A tyrosine in a loop near the N-terminus is the landmark of this site on a DUF1508 domain-containing protein from Methylobacterium. It leads into a strand, beside a helix bearing both hydrophobic and charged side chains. The binder is a nanobody, numbered sequentially along its chain.

Target: MSDIQTDTYPFSLDVEPVGESGSLFQWSIRKNGKLHQRSDRKHPTEAKARAHGEAEIERLIRDRGR

Starting nanobody: QVQLQESGGGLVQAGGSLRLSCAASGSTSSILFMDWDRQAPGKQRELVATIFKSGSTDYADSVKGRFTISRDNAKNTVYLQMNSLKPEDTAVYYCNAGLLLSNGNIKTYWGQGTQVTVSS

Predicted starting complex, target first:
């Protein structure tokens, strides 16, 4: 018999406005609370930054070697 | 939060086929990926197949060419088609989903599992 299990995965994704006007967006991925990776480029919208960050999380999950 | 319900397990002869289903309900738009894992008695749980939000898929070497993971977005359901089954595929099969939460964290939710038994 198994319980329903809930795990916290080690990655998190944040998207923040950046630049002098705050009109561009940057994603950051943290692993266990520490900065792991940040987008190389700034993105024109929050949605585009988030989509790019989600794709990078997918790549990191594929590499986890489960 | 999501709830996951597996179905489709059972007893099948070697060489046969089964299709497992995992119906998701709740905050399904936050799902980044869904996995099938399996665990045989006395063995460690192993990843069998993954389908990502992008539609990309990945498989364990032991099942490549025999198992296919797919998704029906209208039903929020993921399937595992299992062909050419072997006694070694006997296990409890678990569905799980990884969600990107609003606080940025990723959390995994698991179903209760469904038994697959392959007889020789």
């Amino acid at each position: 018999m198994s319980d329903i299990q809930t795990d916290t995965y080690p990655f998190s994704l944040d998207v923040e406005p950046v630049g002098e006007s705050g009109s561009l967006f940057q994603w950051s991925i943290r692993k266990n609370g520490k900065l792991h990776q940040r987008s190389d480029r700034k993105h024109p919208t929050e949605a585009k930054a988030r989509a790019h960050g989600e794709a990078e999380i997918e790549r990191l999950i594929r590499d986890r070697g489960r | 939060q999501v709830q996951l319900q597996e179905s489709g397990g059972g007893l099948v002869q070697a060489g046969g086929s089964l299709r497992l289903s995992c119906a998701a309900s709740g905050s399904t738009s936050s799902i980044l990926f869904m996995d099938w894992d399996r665990q045989a008695p006395g063995k460690q749980r192993e990843l069998v197949a993954t389908i990502f939000k992008s539609g990309s898929t990945d498989y364990a070497d032991s099942v490549k060419g025999r198992f296919t993971i797919s998704r029906d977005n209208a039903k929020n359901t993921v399937y595992l088609q299992m062909n050419s089954l072997k006694p070694e595929d006997t296990a409890v099969y678990y569905c799980n989903a990884g969600l990107l939460l609003s606080n940025g964290n990723i959390k995994t939710y698991w179903g209760q599992g469904t038994q697959v038994t392959v007889s020789s």

The structures and outcomes here are model predictions, plausible but not checked by experiment.

Initially, the binder's CDR3 pairs backbone to backbone with target D7, Y9, F11 and L13, while CDR1 and CDR2 meet the target helix at E54, E58, I61 and R62. Each mutant is compared with the baseline, the best design so far. Substitutions are always in the binder.

S54A probably leaves the binder holding the target less tightly. In CDR2, S54 hydrogen bonds to target E58, and alanine has no hydroxyl to offer that carboxylate. Losing the bond may be the cost in this background, though the mutant has no reliable pose to inspect.

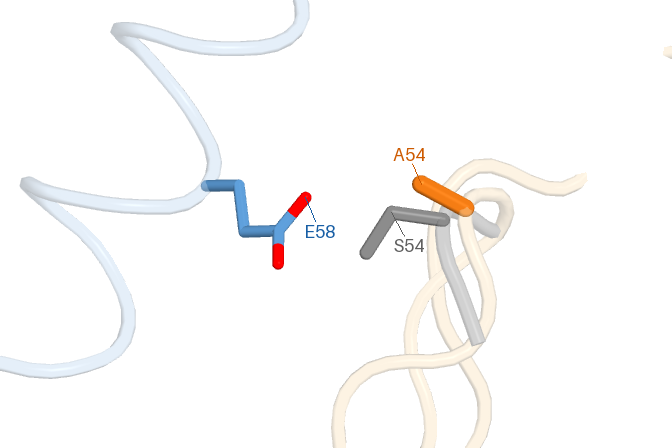
S54A beside target E58, with the old side chain gray, the new one orange and target residues blue. In every panel, a dashed line is a polar contact in that particular model; the text goes by what most predictions agree on, which may be fewer bonds.

For N96S, L100F and Y109N, all in CDR3, the predicted verdict is destabilizing for binding. Only L100 had substantial contacts, against target L13 and E54. A phenyl ring might crowd that spot, but with simultaneous substitutions and an uncertain pose, the blame can't be assigned.

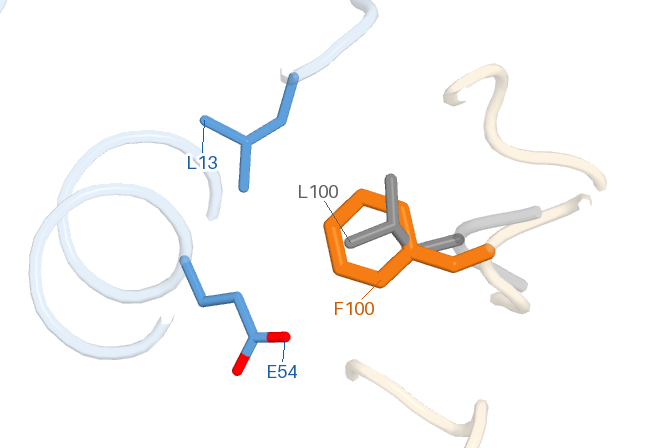
L100F with target L13 and E54.

Relative to the baseline, N103R leaves the predicted association about the same. Arginine could in principle pair with target D14, but like the asparagine, it only grazes it from CDR3. Contacts shift elsewhere to no net effect, and the baseline stays.

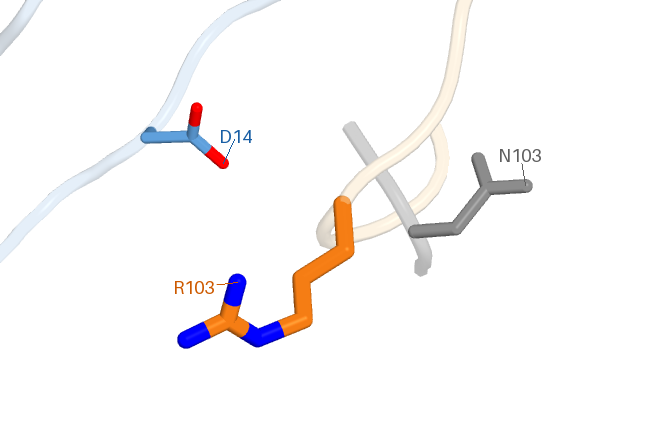
N103R near target D14.

The mutant with S56R and N105S is expected to be an equally effective binder, and isn't kept. In CDR2, S56 hydrogen bonds to target R62, whereas arginine lies against it, bringing like charges together. Packing may offset that repulsion. CDR3 position 105 only skims the target strand with either residue.

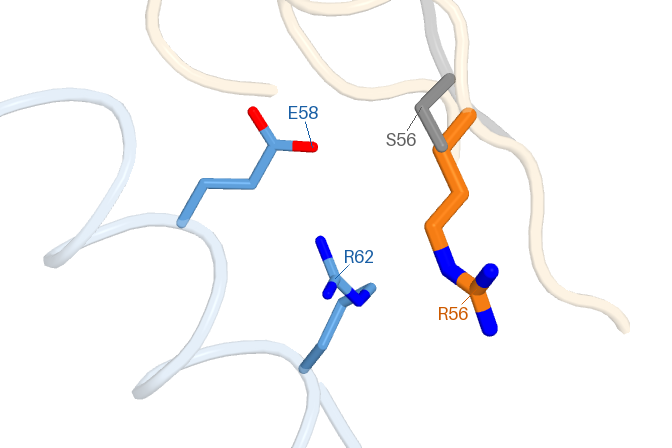
S56R with target E58 and R62.

Together, F33Y, D35E and L100K probably loosen binding. Beforehand, F33 in CDR1 rests on target I61, D35 forms a salt bridge with target R66, and L100 meets target L13 and E54. Adding polarity to hydrophobic contacts or lengthening the acid could each hurt, but no trustworthy pose emerges.

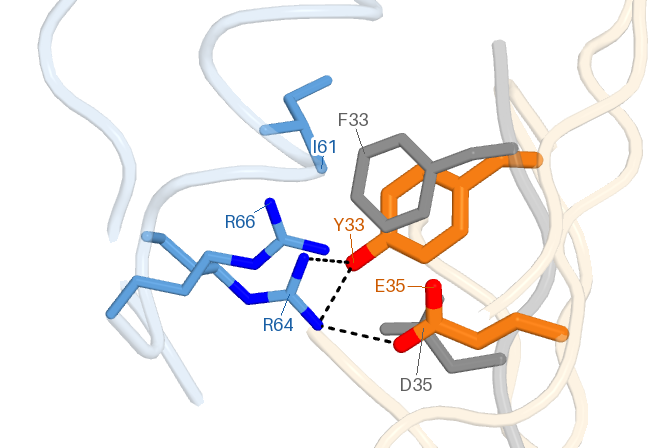
F33Y and D35E with target I61, R64 and R66.

With L32K, F52L and S54H, the prediction is again weaker binding. All three sit against the target helix: L32 on E54, F52 across E58, I61 and R62, and S54 at E58. Removing the broad aromatic face at 52 is one possible cause, though the mutant's placement is too uncertain to say.

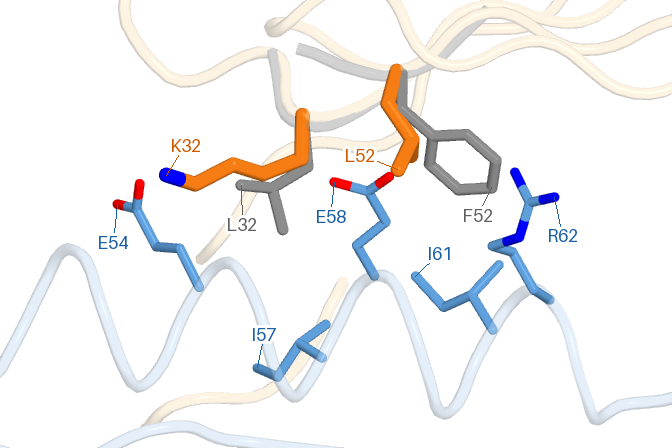
F52L and L32K, laid onto the earlier design's pose, with target E54, I57, E58, I61 and R62.

Compared with the baseline, L100V makes little difference to the predicted association. Valine keeps the aliphatic character of the side chain facing target L13 and E54, with less reach. The model can't place this mutant with confidence, so the apparent tolerance is tentative, and the baseline is unchanged.

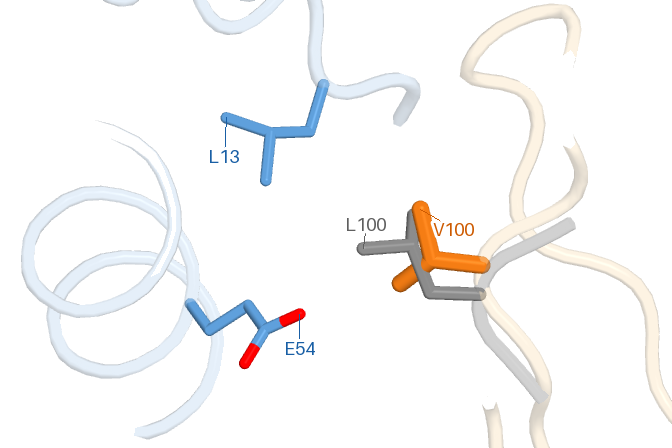
L100V with target L13 and E54.

F52W is predicted to be a stronger binder. Tryptophan lies on the same target residues as phenylalanine, E58, I61 and R62, and its larger ring plausibly covers more of the isoleucine and the aliphatic stems of its charged neighbors. Binder D58 also gains a salt bridge to target R62. Meanwhile, binder F33 leaves target I61 and now rests on target Y9, and framework W110 loses its backbone bond to target Q5. This becomes the baseline.

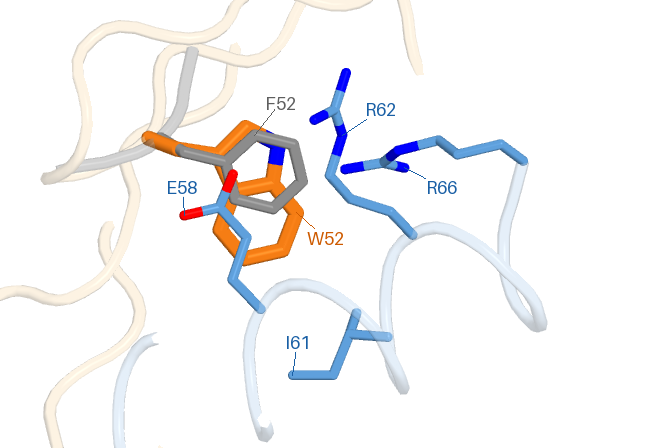
F52W with target E58, I61, R62 and R66.

Combining F33W, S54V and I106G probably leaves binding just as tight. W33 extends from target Y9 to I61 and R66, while V54 gives up the hydrogen bond to target E58, so that bond is evidently not always essential. In CDR3, glycine loses isoleucine's packing on target Y9, F11 and I57 but bonds to the F11 backbone. Gains and losses may cancel, and nothing is carried forward.

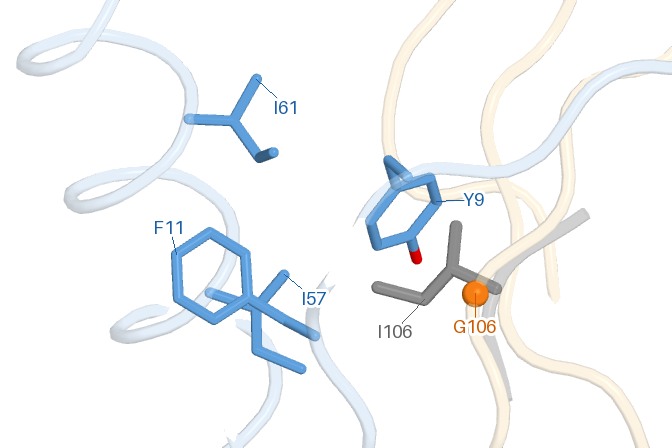
I106G with target Y9, F11, I57 and I61.

For F33L with L100V, the computed verdict is neutral, so the baseline holds. L33 still leans on target Y9, V100 draws back to the fringe of target L13 and E54, and binder S56 picks up a hydrogen bond to target E58. Position 100 again seems to accept a smaller aliphatic residue.

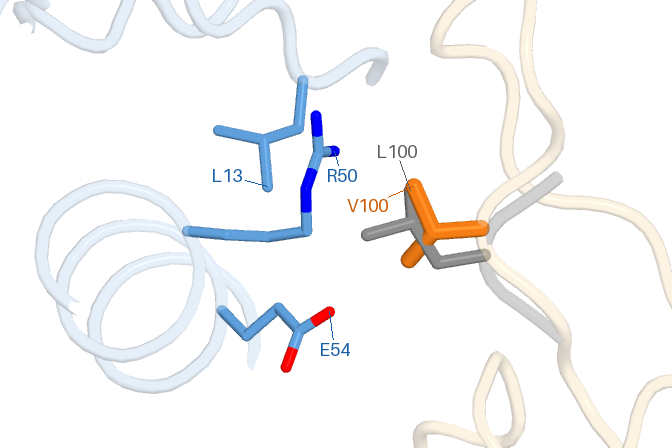
L100V with target L13, R50 and E54.

Relative to the baseline, F33I doesn't appreciably alter the predicted association either. Isoleucine keeps the contact with target Y9, suggesting that a hydrophobic side chain can serve there without being aromatic. New hydrogen bonds from binder D35 to target Y9 and binder S56 to target E58 bring no net gain, and F33 stays.

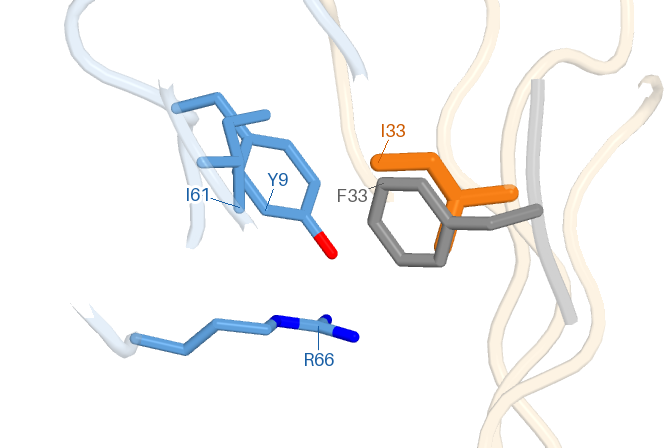
F33I with target Y9, I61 and R66.

The mutant carrying F33T, S54I and L100Y is expected to be a much weaker binder. It shrinks the partner of target Y9, removes the hydroxyl that bonds to target E58, and puts a bulky ring where leucine met target L13 and E54. Any of these could contribute, and there is no dependable pose to separate them.

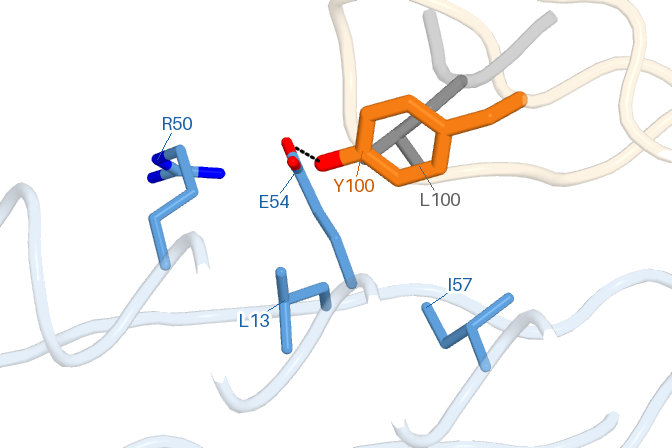
L100Y with target L13, R50, E54 and I57.

L101F probably leaves the binder attached less tightly. Neither leucine nor phenylalanine makes a persistent contact with the target from this CDR3 position, so the contacts don't explain the loss.

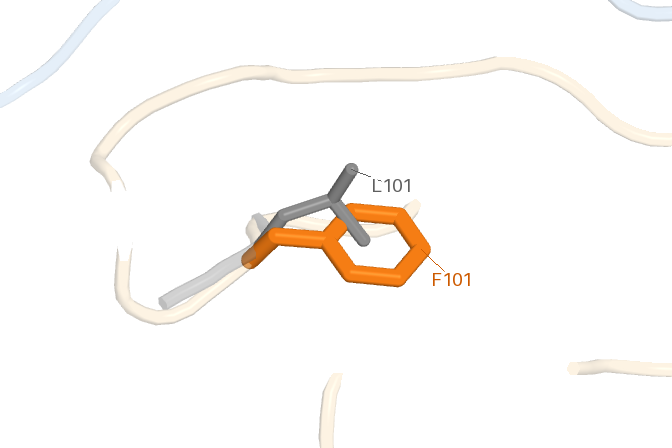
L101F, with no target residue close enough to be drawn.

Taking F33L, S54F and I106A together, the predicted verdict is strongly destabilizing. F33L was tolerated in an earlier pair, which casts suspicion on the others: phenylalanine puts a large nonpolar ring by target E58, and alanine trims the side chain that lay on target Y9, F11 and I57. Since glycine was tolerated at 106 in combination, lost bulk alone is an unconvincing explanation. The pose is unresolved.

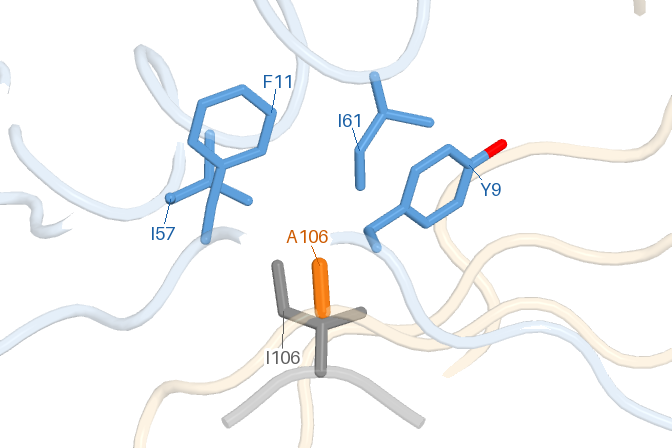
I106A with target Y9, F11, I57 and I61.

Against the baseline, L32R, F33L and G104D greatly weaken the predicted association. L32 had packed on target E54, F33 on target Y9, and G104 paired with the backbone of target L13. Aspartate might restrict that CDR3 backbone or repel target D14, and arginine replaces a hydrophobic contact. With no credible pose, both explanations remain guesses.

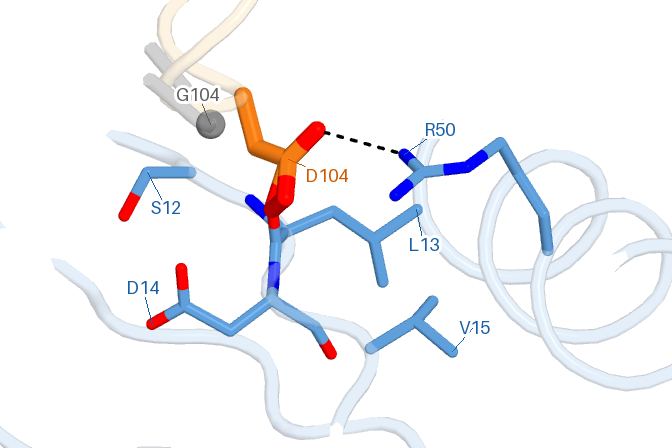
G104D with target S12, L13, D14, V15 and R50.

F33W with Y109D is predicted to make a stronger binder. Where phenylalanine lay only on target Y9, tryptophan also reaches target I61 and R66. In CDR3, Y109 had no lasting contact, and D109 just brushes target T6. The wider ring is an appealing explanation, but F33W also appeared in a neutral mutant and neither substitution is tested alone. Both enter the baseline.

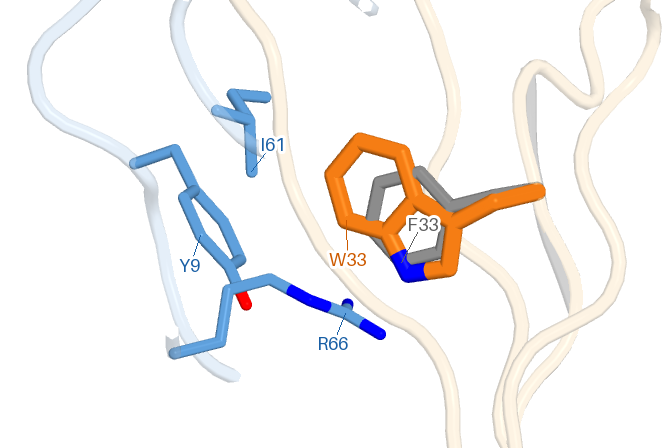
F33W with target Y9, I61 and R66.

L101F, I106G and T108I together probably leave the binder holding the target far more tightly. The pose shifts, and F101 takes over the backbone bond to target L13 from binder G104, where L101 had no stable contact. G106 gives up isoleucine's packing but pairs with the backbone of target F11 as well as Y9. I108 keeps the main-chain bond to target D7 and trades threonine's additional hydrogen bond for packing on D7 alongside Y9. At the helix, binder L32 gains contact with target I57, and binder S56 bonds to target E58.

Removing bulk at 106 may let CDR3 settle differently along the strand. Still, L101F alone was predicted to weaken an earlier baseline and I106G appeared in a neutral mutant, so the credit belongs to the combination. All three are kept.

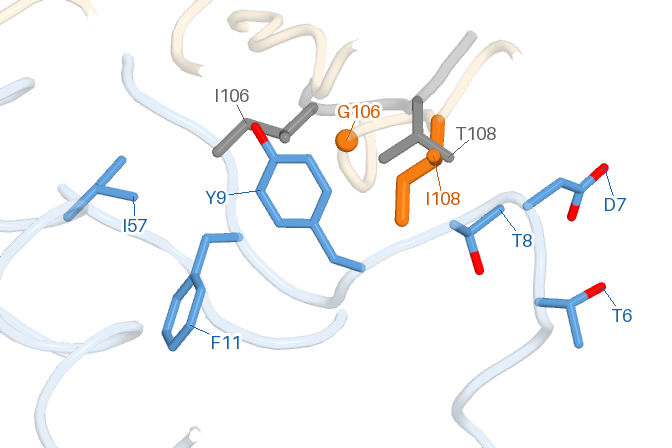
I106G and T108I with target T6, D7, T8, Y9, F11 and I57.

That mutant is the best overall, with a confidently modelled interface and far stronger predicted binding than the start. It carries F33W, F52W, L101F, I106G, T108I and Y109D.

Final nanobody: QVQLQESGGGLVQAGGSLRLSCAASGSTSSILWMDWDRQAPGKQRELVATIWKSGSTDYADSVKGRFTISRDNAKNTVYLQMNSLKPEDTAVYYCNAGLLFSNGNGKIDWGQGTQVTVSS

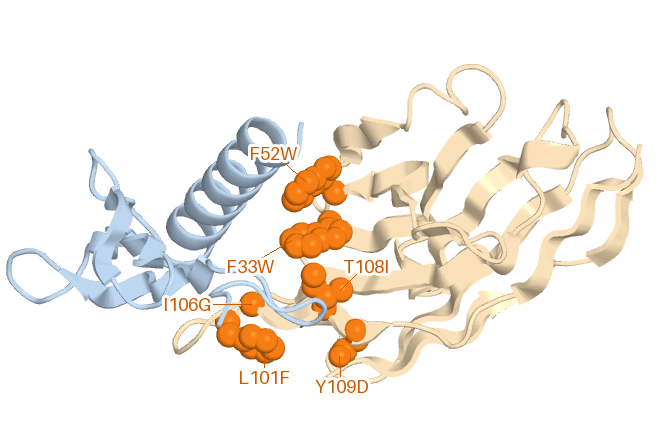
The whole final complex, with the target pale blue, the binder pale orange and side chains that differ from the start as orange spheres.

For this target, the predictions favor a CDR3 that pairs with the backbone of target D7, Y9, F11 and L13. The best arrangement uses binder F101, G106 and I108 as a set, with an aliphatic residue at 100. They also favor hydrophobic cover for target Y9, supplied by binder I108 and W33, the latter reaching target I61 too.

On the target helix, the clearest preference is a large aromatic at binder position 52, across E58, I61 and R62, since F52W is the only substitution predicted to help by itself. Around it, the favored design has binder L32 on target E54 and I57, hydroxyls at 54 and 56 for target E58, and the charge pairs of binder K53 with target E54 and binder D58 with target R62.

The predictions argue against alanine at binder position 54 and against L101F by itself. Bulky residues at 54, aromatics or lysine at 100, positive charges at 32 and aspartate at 104 are also best avoided, though the evidence for those comes only from combined substitutions.